Variants of a minibinder against para-aminobenzoate synthase component II

The target was a sequence from the glutamine amidotransferase component II of bacterial para-aminobenzoate synthase. Its binding site combined the largely hydrophobic face of a helix near the C terminus with nearby strand residues and a more polar loop. All structures and outcomes described here were computed, and none rests on a binding measurement.

Target sequence: MPLLGVCLGHQAIAQVFGATIVRAAKVMHGKTSPISHDGRGVFQGLNNPLTVTRYHSLVIDPDTLPDCFTVTARSESGEIMAIRHREWDLEGVQFHPESILSEQGHQLLANFLNR

Starting binder sequence: MSDEDLERLMEEIRRRFPEEYERHERKVRFLAEYVRGRRKSPRERRRKIRRALLFMGIVNPRFIEYYIRELERALDQ

Folding the sequences together gives this model.
Amino acid sequence: MPLLGVCLGHQAIAQVFGATIVRAAKVMHGKTSPISHDGRGVFQGLNNPLTVTRYHSLVIDPDTLPDCFTVTARSESGEIMAIRHREWDLEGVQFHPESILSEQGHQLLANFLNR
Amino acid sequence: MSDEDLERLMEEIRRRFPEEYERHERKVRFLAEYVRGRRKSPRERRRKIRRALLFMGIVNPRFIEYYIRELERALDQ
Repeated sequence: MPLLGVCLGHQAIAQVFGATIVRAAKVMHGKTSPISHDGRGVFQGLNNPLTVTRYHSLVIDPDTLPDCFTVTARSESGEIMAIRHREWDLEGVQFHPESILSEQGHQLLANFLNR
Repeated sequence: MSDEDLERLMEEIRRRFPEEYERHERKVRFLAEYVRGRRKSPRERRRKIRRALLFMGIVNPRFIEYYIRELERALDQ
């Protein structure tokens, strides 16, 4: 069964598999930023970089991400913005695709719902 | 579903589920906008709406069933 976690759900997925959640270097409160991504999964066919809305003070500590996950998107400063499980249909995104300021939010949702 | 229909749905949600509206307005509006732009079988559509709500952290079953019912009614016009 496909699963996608958004923001707190993304962090929760990582924590269940043993990752640590730490304070971000910079708190983001409704600010857009570009992210680079791998063009797969929920990112299939989306602009790269992709402009997204971020509302978070916490991020996944990259040194603690278990190797069952691939990092699939990053901010310009290198923060993890998305993850995908190597075997399961399970992804997480740190940003908010539902925000009016996020690029291609409906296409990202379609990529999730159509698989 | 017209823009007018969408606003009517959102106002009904605000009246009937004020706490869910305050918490989730953007998410439920985002999903309604997504669904109105796509034509799928009613069964497939209902399944996708439920998955999308859960994915966005909307887990109140009473609200989920209300939203699905009212959205489908608005789409069948």

The 77-residue binder met the site with its second and third helices. Its aromatic residues F30, Y34 and F55 surrounded target L109, while its R26, K48 and R51 supplied hydrogen bonds. Each design carried one mutation relative to the best design so far, called the parent.

The first design changed F to I at position 30, in the binder's second helix. F30 had packed against target P97, E98, G105, H106 and L109, with a backbone hydrogen bond to H106. The mutation was predicted to be strongly deleterious. No reliable bound arrangement emerged, possibly because a smaller, beta-branched side chain could not cover the surface spanned by the ring.

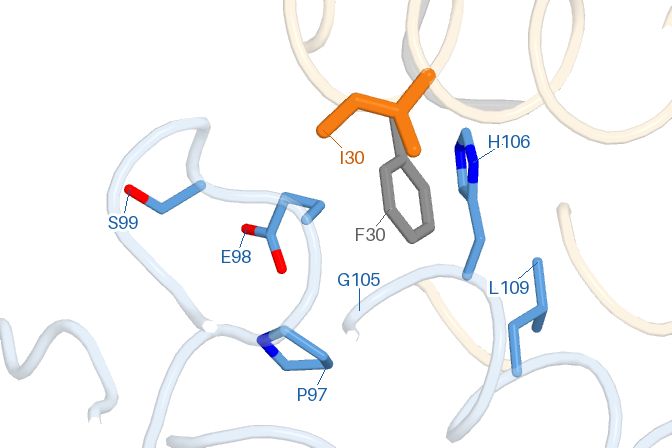
F to I at position 30, overlaid on the parent's pose, with the old side chain gray, the new one orange and target P97, E98, H106 and L109 blue. Dashes in these pictures mark polar contacts in a single prediction; the description keeps to bonds found in a majority of the models.

The second design, F to L at position 30, exchanged the same ring and its contacts for leucine. Computed binding went down sharply, and the binder could not be placed with confidence. Leucine is hydrophobic and well suited to helices, so those properties alone appeared insufficient here.

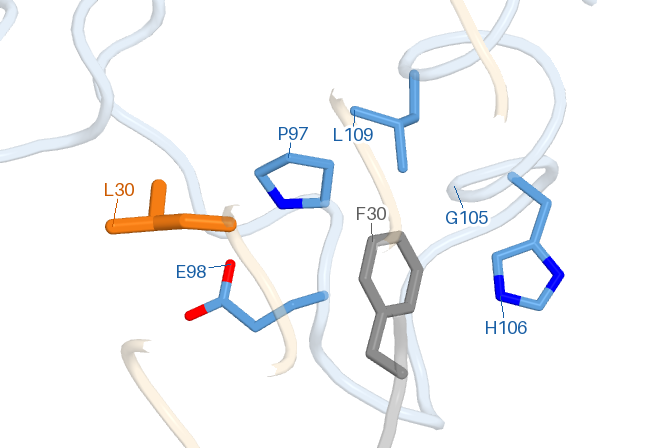
F to L at position 30, overlaid on the parent's pose near target P97, E98, H106 and L109.

In the binder's third helix, R to L at position 51 replaced an arginine that lay against target L113 and hydrogen-bonded to the backbone of F112 and L113. This design underperformed by a wide margin in silico. Its contacts were unresolved, but a leucine side chain cannot donate hydrogen bonds, and the exposed carbonyls at the end of the target helix probably lost a partner.

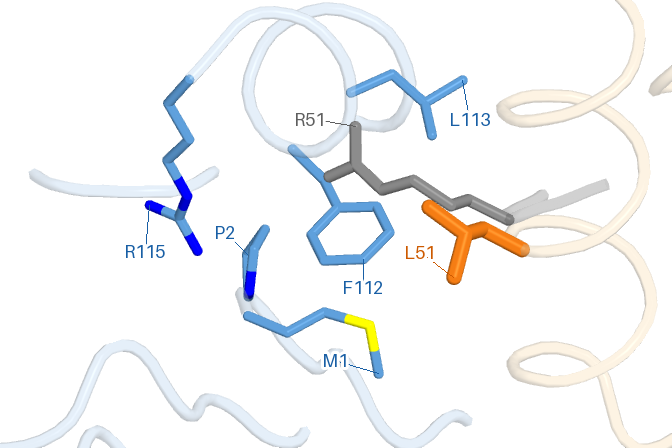
R to L at position 51, with target P2, F112, L113 and R115.

With F to V at position 30, valine took the place of the ring that bridged target P97 and L109. The effect was predicted to be highly deleterious, and the geometry of the complex was uncertain. Valine is short and a poor helix former, and either trait may have contributed.

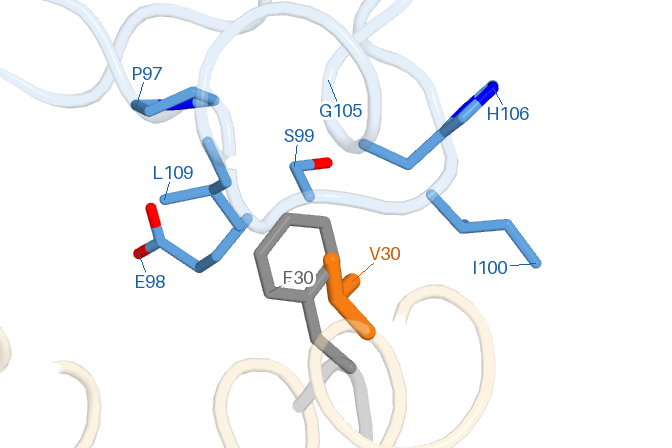
F to V at position 30, with target P97, E98, H106 and L109.

F to W at position 30 enlarged the aromatic group lying between the target's P97 loop and H106 helix. Computed binding fell steeply. No dependable model of the complex resulted, suggesting that aromatic character was not enough and that the indole was too bulky for the space.

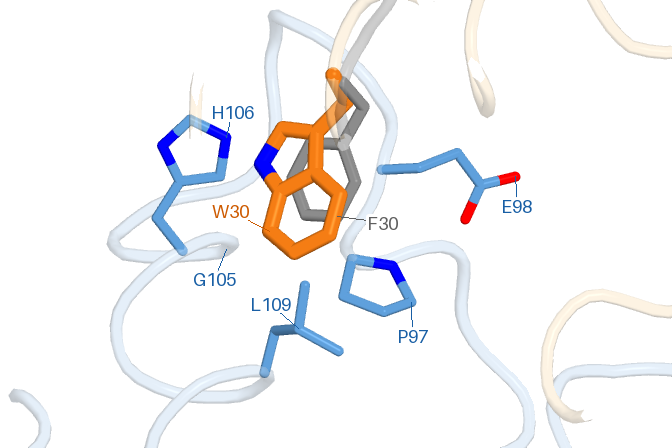
F to W at position 30, superimposed on the parent's pose beside target P97, G105, H106 and L109.

The next mutation, R to Y at position 38, altered a binder loop residue that only grazed target H106 and A110. The design underperformed the parent in silico and had no well-defined placement. The arginine's marginal contacts did not explain the loss.

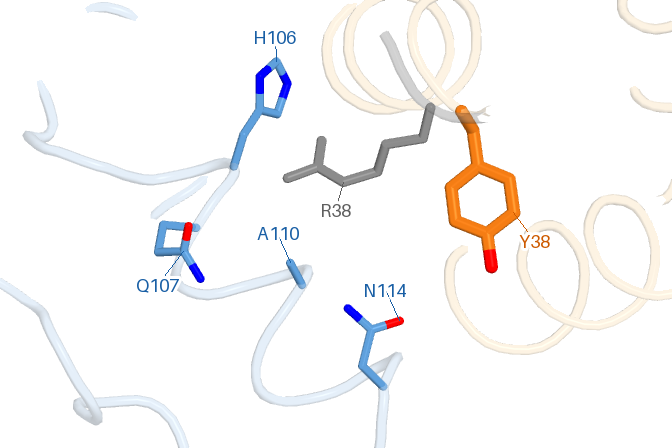
R to Y at position 38, with target H106, Q107, A110 and N114.

F to P at position 30 put proline where phenylalanine had engaged target H106 through both ring and backbone. It was predicted to be severely deleterious, with no trustworthy bound structure. Proline lacks the amide hydrogen needed within a helix, so it probably distorted the binder as well as removing the aromatic packing.

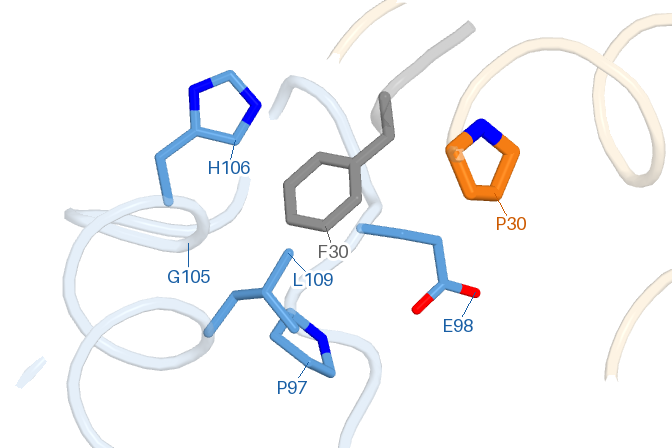
F to P at position 30, overlaid on the parent's pose near target P97, E98, H106 and L109.

R to W at position 51 substituted a large aromatic group for the arginine bonded to the backbone of target F112 and L113. Computed binding went far down, and new contacts could not be assigned. As with leucine, hydrophobic surface seemed unable to stand in for a flexible, charged hydrogen-bond donor.

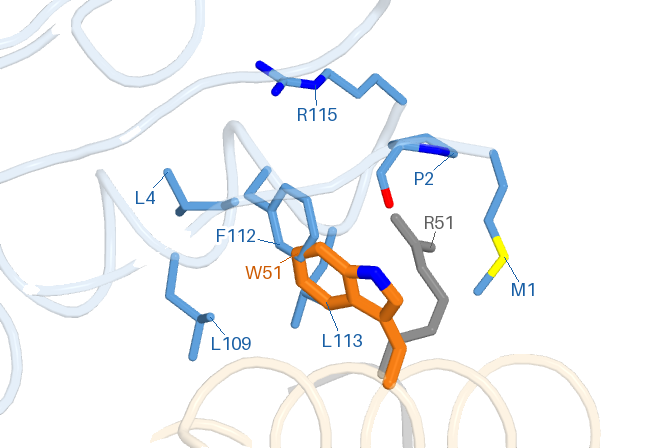
R to W at position 51, superimposed on the parent's pose beside target P2, F112, L113 and R115.

In the second helix, Y to T at position 34 shortened a side chain that rested on target H106, L109, A110 and L113. The mutation was predicted to be neutral and was not kept. T34 retained these contacts except that with L113. Hydrogen bonds from binder F30 to H106, K48 to N114 and R51 to the L113 backbone disappeared. However, binder E33 now packed against and hydrogen-bonded to H106, and binder R26 packed against E98, gains that may have offset the losses.

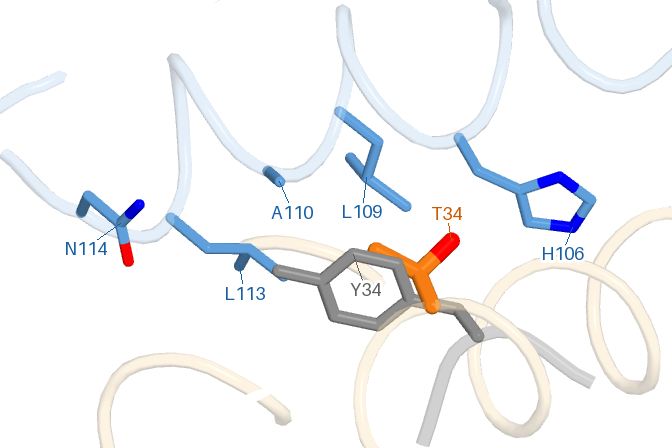
Y to T at position 34, with target H106, L109, A110 and L113.

F to H at position 55 changed the third-helix ring seated among target L4, V6, L109 and F112. The design greatly underperformed in silico, and its position on the target was uncertain. A smaller, polar imidazole was probably a poor match for side chains that offered it no hydrogen-bond partner.

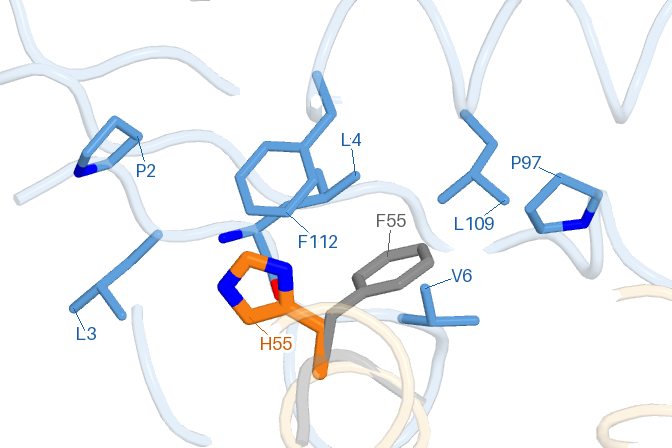
F to H at position 55, overlaid on the parent's pose among target L4, V6, L109 and F112.

K to Y at position 40 replaced a binder loop lysine that had no persistent contact with the target. Computed binding went up substantially, and this design became the parent. Y40 formed a hydrogen bond to target N114, and binder K48 gained one to the backbone of L113. Together these bonds probably secured the end of the target helix.

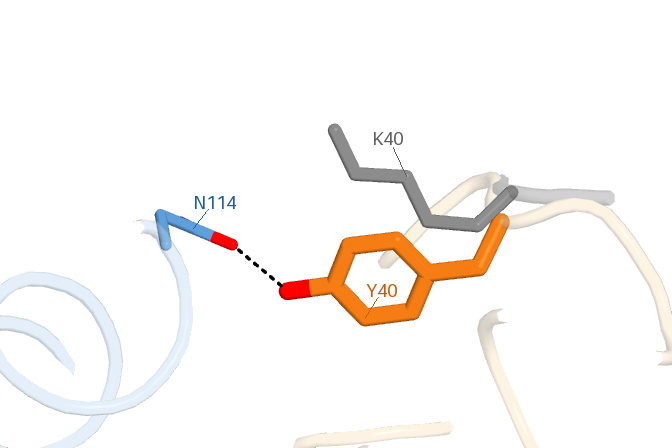
K to Y at position 40, with target N114.

On this parent, Y to F at position 34 removed the hydroxyl from the ring covering target H106, L109, A110 and L113. The predicted effect was neutral, and tyrosine stayed. F34 touched the same residues, which suggested that the hydroxyl contributed little.

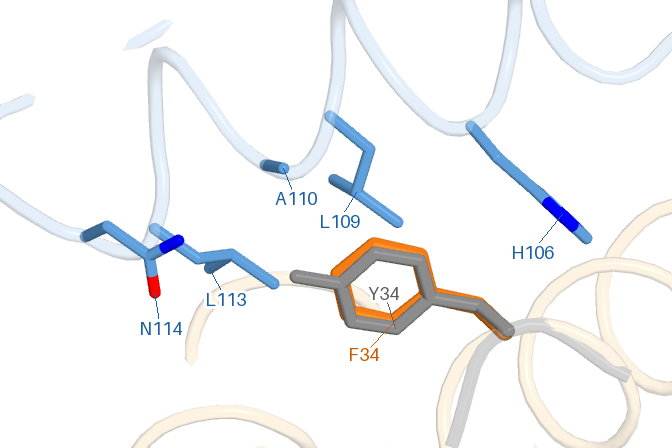
Y to F at position 34, with target H106, L109, A110 and L113.

F to P at position 30 was then made with Y40 present, again replacing the ring between target P97 and L109. Computed binding dropped heavily, and no credible complex was obtained. The added bonds near target N114 apparently could not compensate for lost packing and a probable kink in the binder helix.

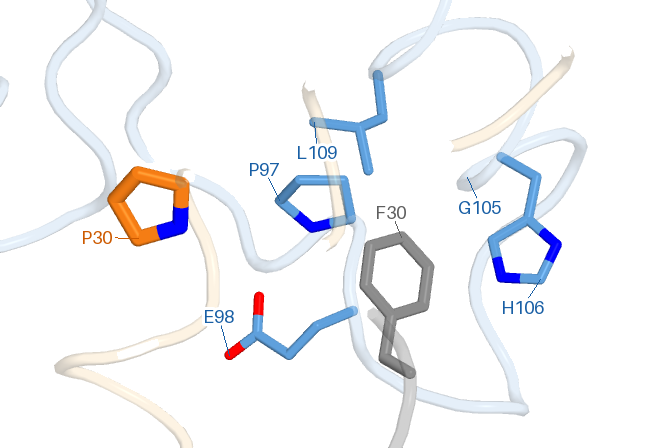
F to P at position 30, superimposed on the parent's pose beside target P97, G105, H106 and L109.

K to M at position 48 altered a third-helix lysine that leaned on target L113 and hydrogen-bonded to its backbone and to N114. This was predicted to be strongly deleterious. M48 still packed against L113, but the hydrogen bonds were gone and the binder shifted on the target. Methionine resembles the aliphatic stem of lysine, so the charged amino group was probably what had held the orientation.

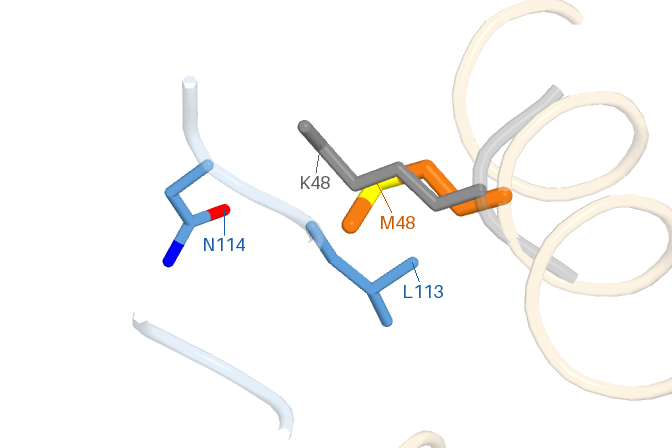
K to M at position 48, with target L113 and N114.

Further along that helix, M to L at position 56 changed a residue with no consistent target contact. The design outperformed the parent in silico and replaced it. L56 packed against target E98, perhaps because the branched, less flexible leucine settled more readily against the nonpolar part of the glutamate.

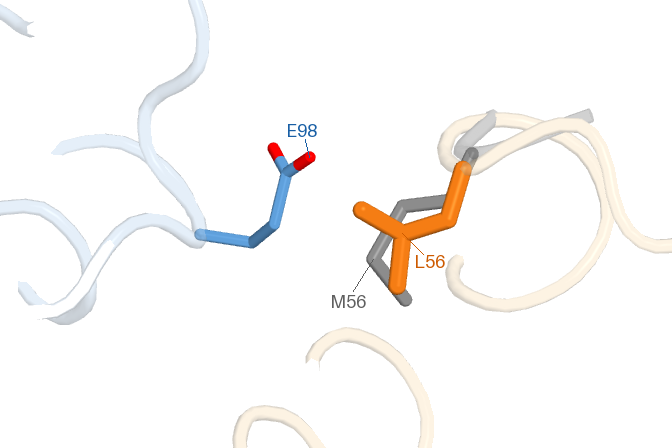
M to L at position 56, with target E98.

With Y40 and L56 in place, F to Q at position 30 introduced an amide where the ring had contacted target P97, E98, G105, H106 and L109. Computed binding went down markedly, leaving the bound arrangement undetermined. A flexible, polar side chain presumably could not reproduce the flat hydrophobic face of phenylalanine.

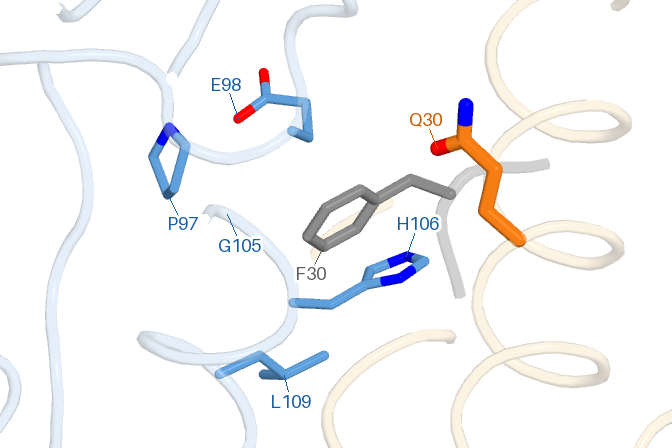
F to Q at position 30, overlaid on the parent's pose near target P97, E98, H106 and L109.

L to I at position 31 moved the branch point of a second-helix residue that only brushed target L109. The mutation was predicted to be beneficial and was carried forward. I31 made no lasting contact with the target, so the interface did not explain the gain, although altered packing within the binder was a possibility.

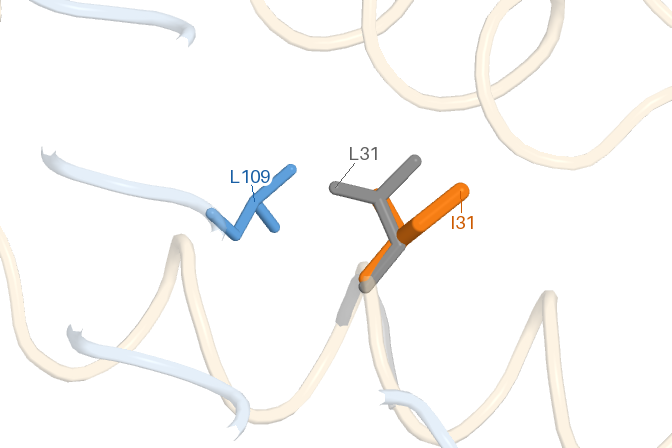
L to I at position 31, with target L109.

The best design overall combined K to Y at position 40, M to L at position 56 and L to I at position 31. It far outperformed the starting binder in silico, and its interface was modelled with confidence. F30, Y34 and F55 still surrounded target L109, while binder R26 now lay against target E98 and I100 and hydrogen-bonded to the E98 backbone.

Final binder sequence: MSDEDLERLMEEIRRRFPEEYERHERKVRFIAEYVRGRRYSPRERRRKIRRALLFLGIVNPRFIEYYIRELERALDQ

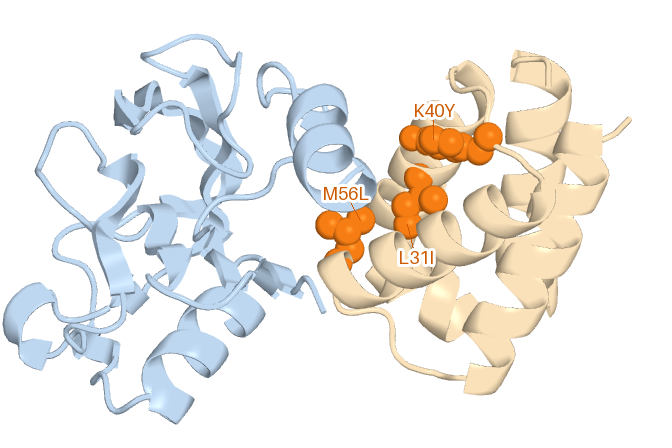
The final complex, with the target pale blue, the binder pale orange and the side chains that differ from the start as orange spheres.

For this target, the predictions favored a hydrophobic center bordered by hydrogen bonds. The center called for phenylalanine at binder position 30, between target P97 and L109, and at position 55, against L4, V6, L109 and F112. At the end of the target helix, from F112 to N114, the preferred binder residues were the long, positively charged donors K48 and R51, joined by tyrosine at position 40. Leucine at 56 and isoleucine at 31 added smaller predicted gains, and position 34 was permissive, accepting threonine or phenylalanine. The predictions argued against aliphatic, polar or larger residues or proline at position 30, histidine at 55, hydrophobic replacements at 48 or 51, and tyrosine in place of R38.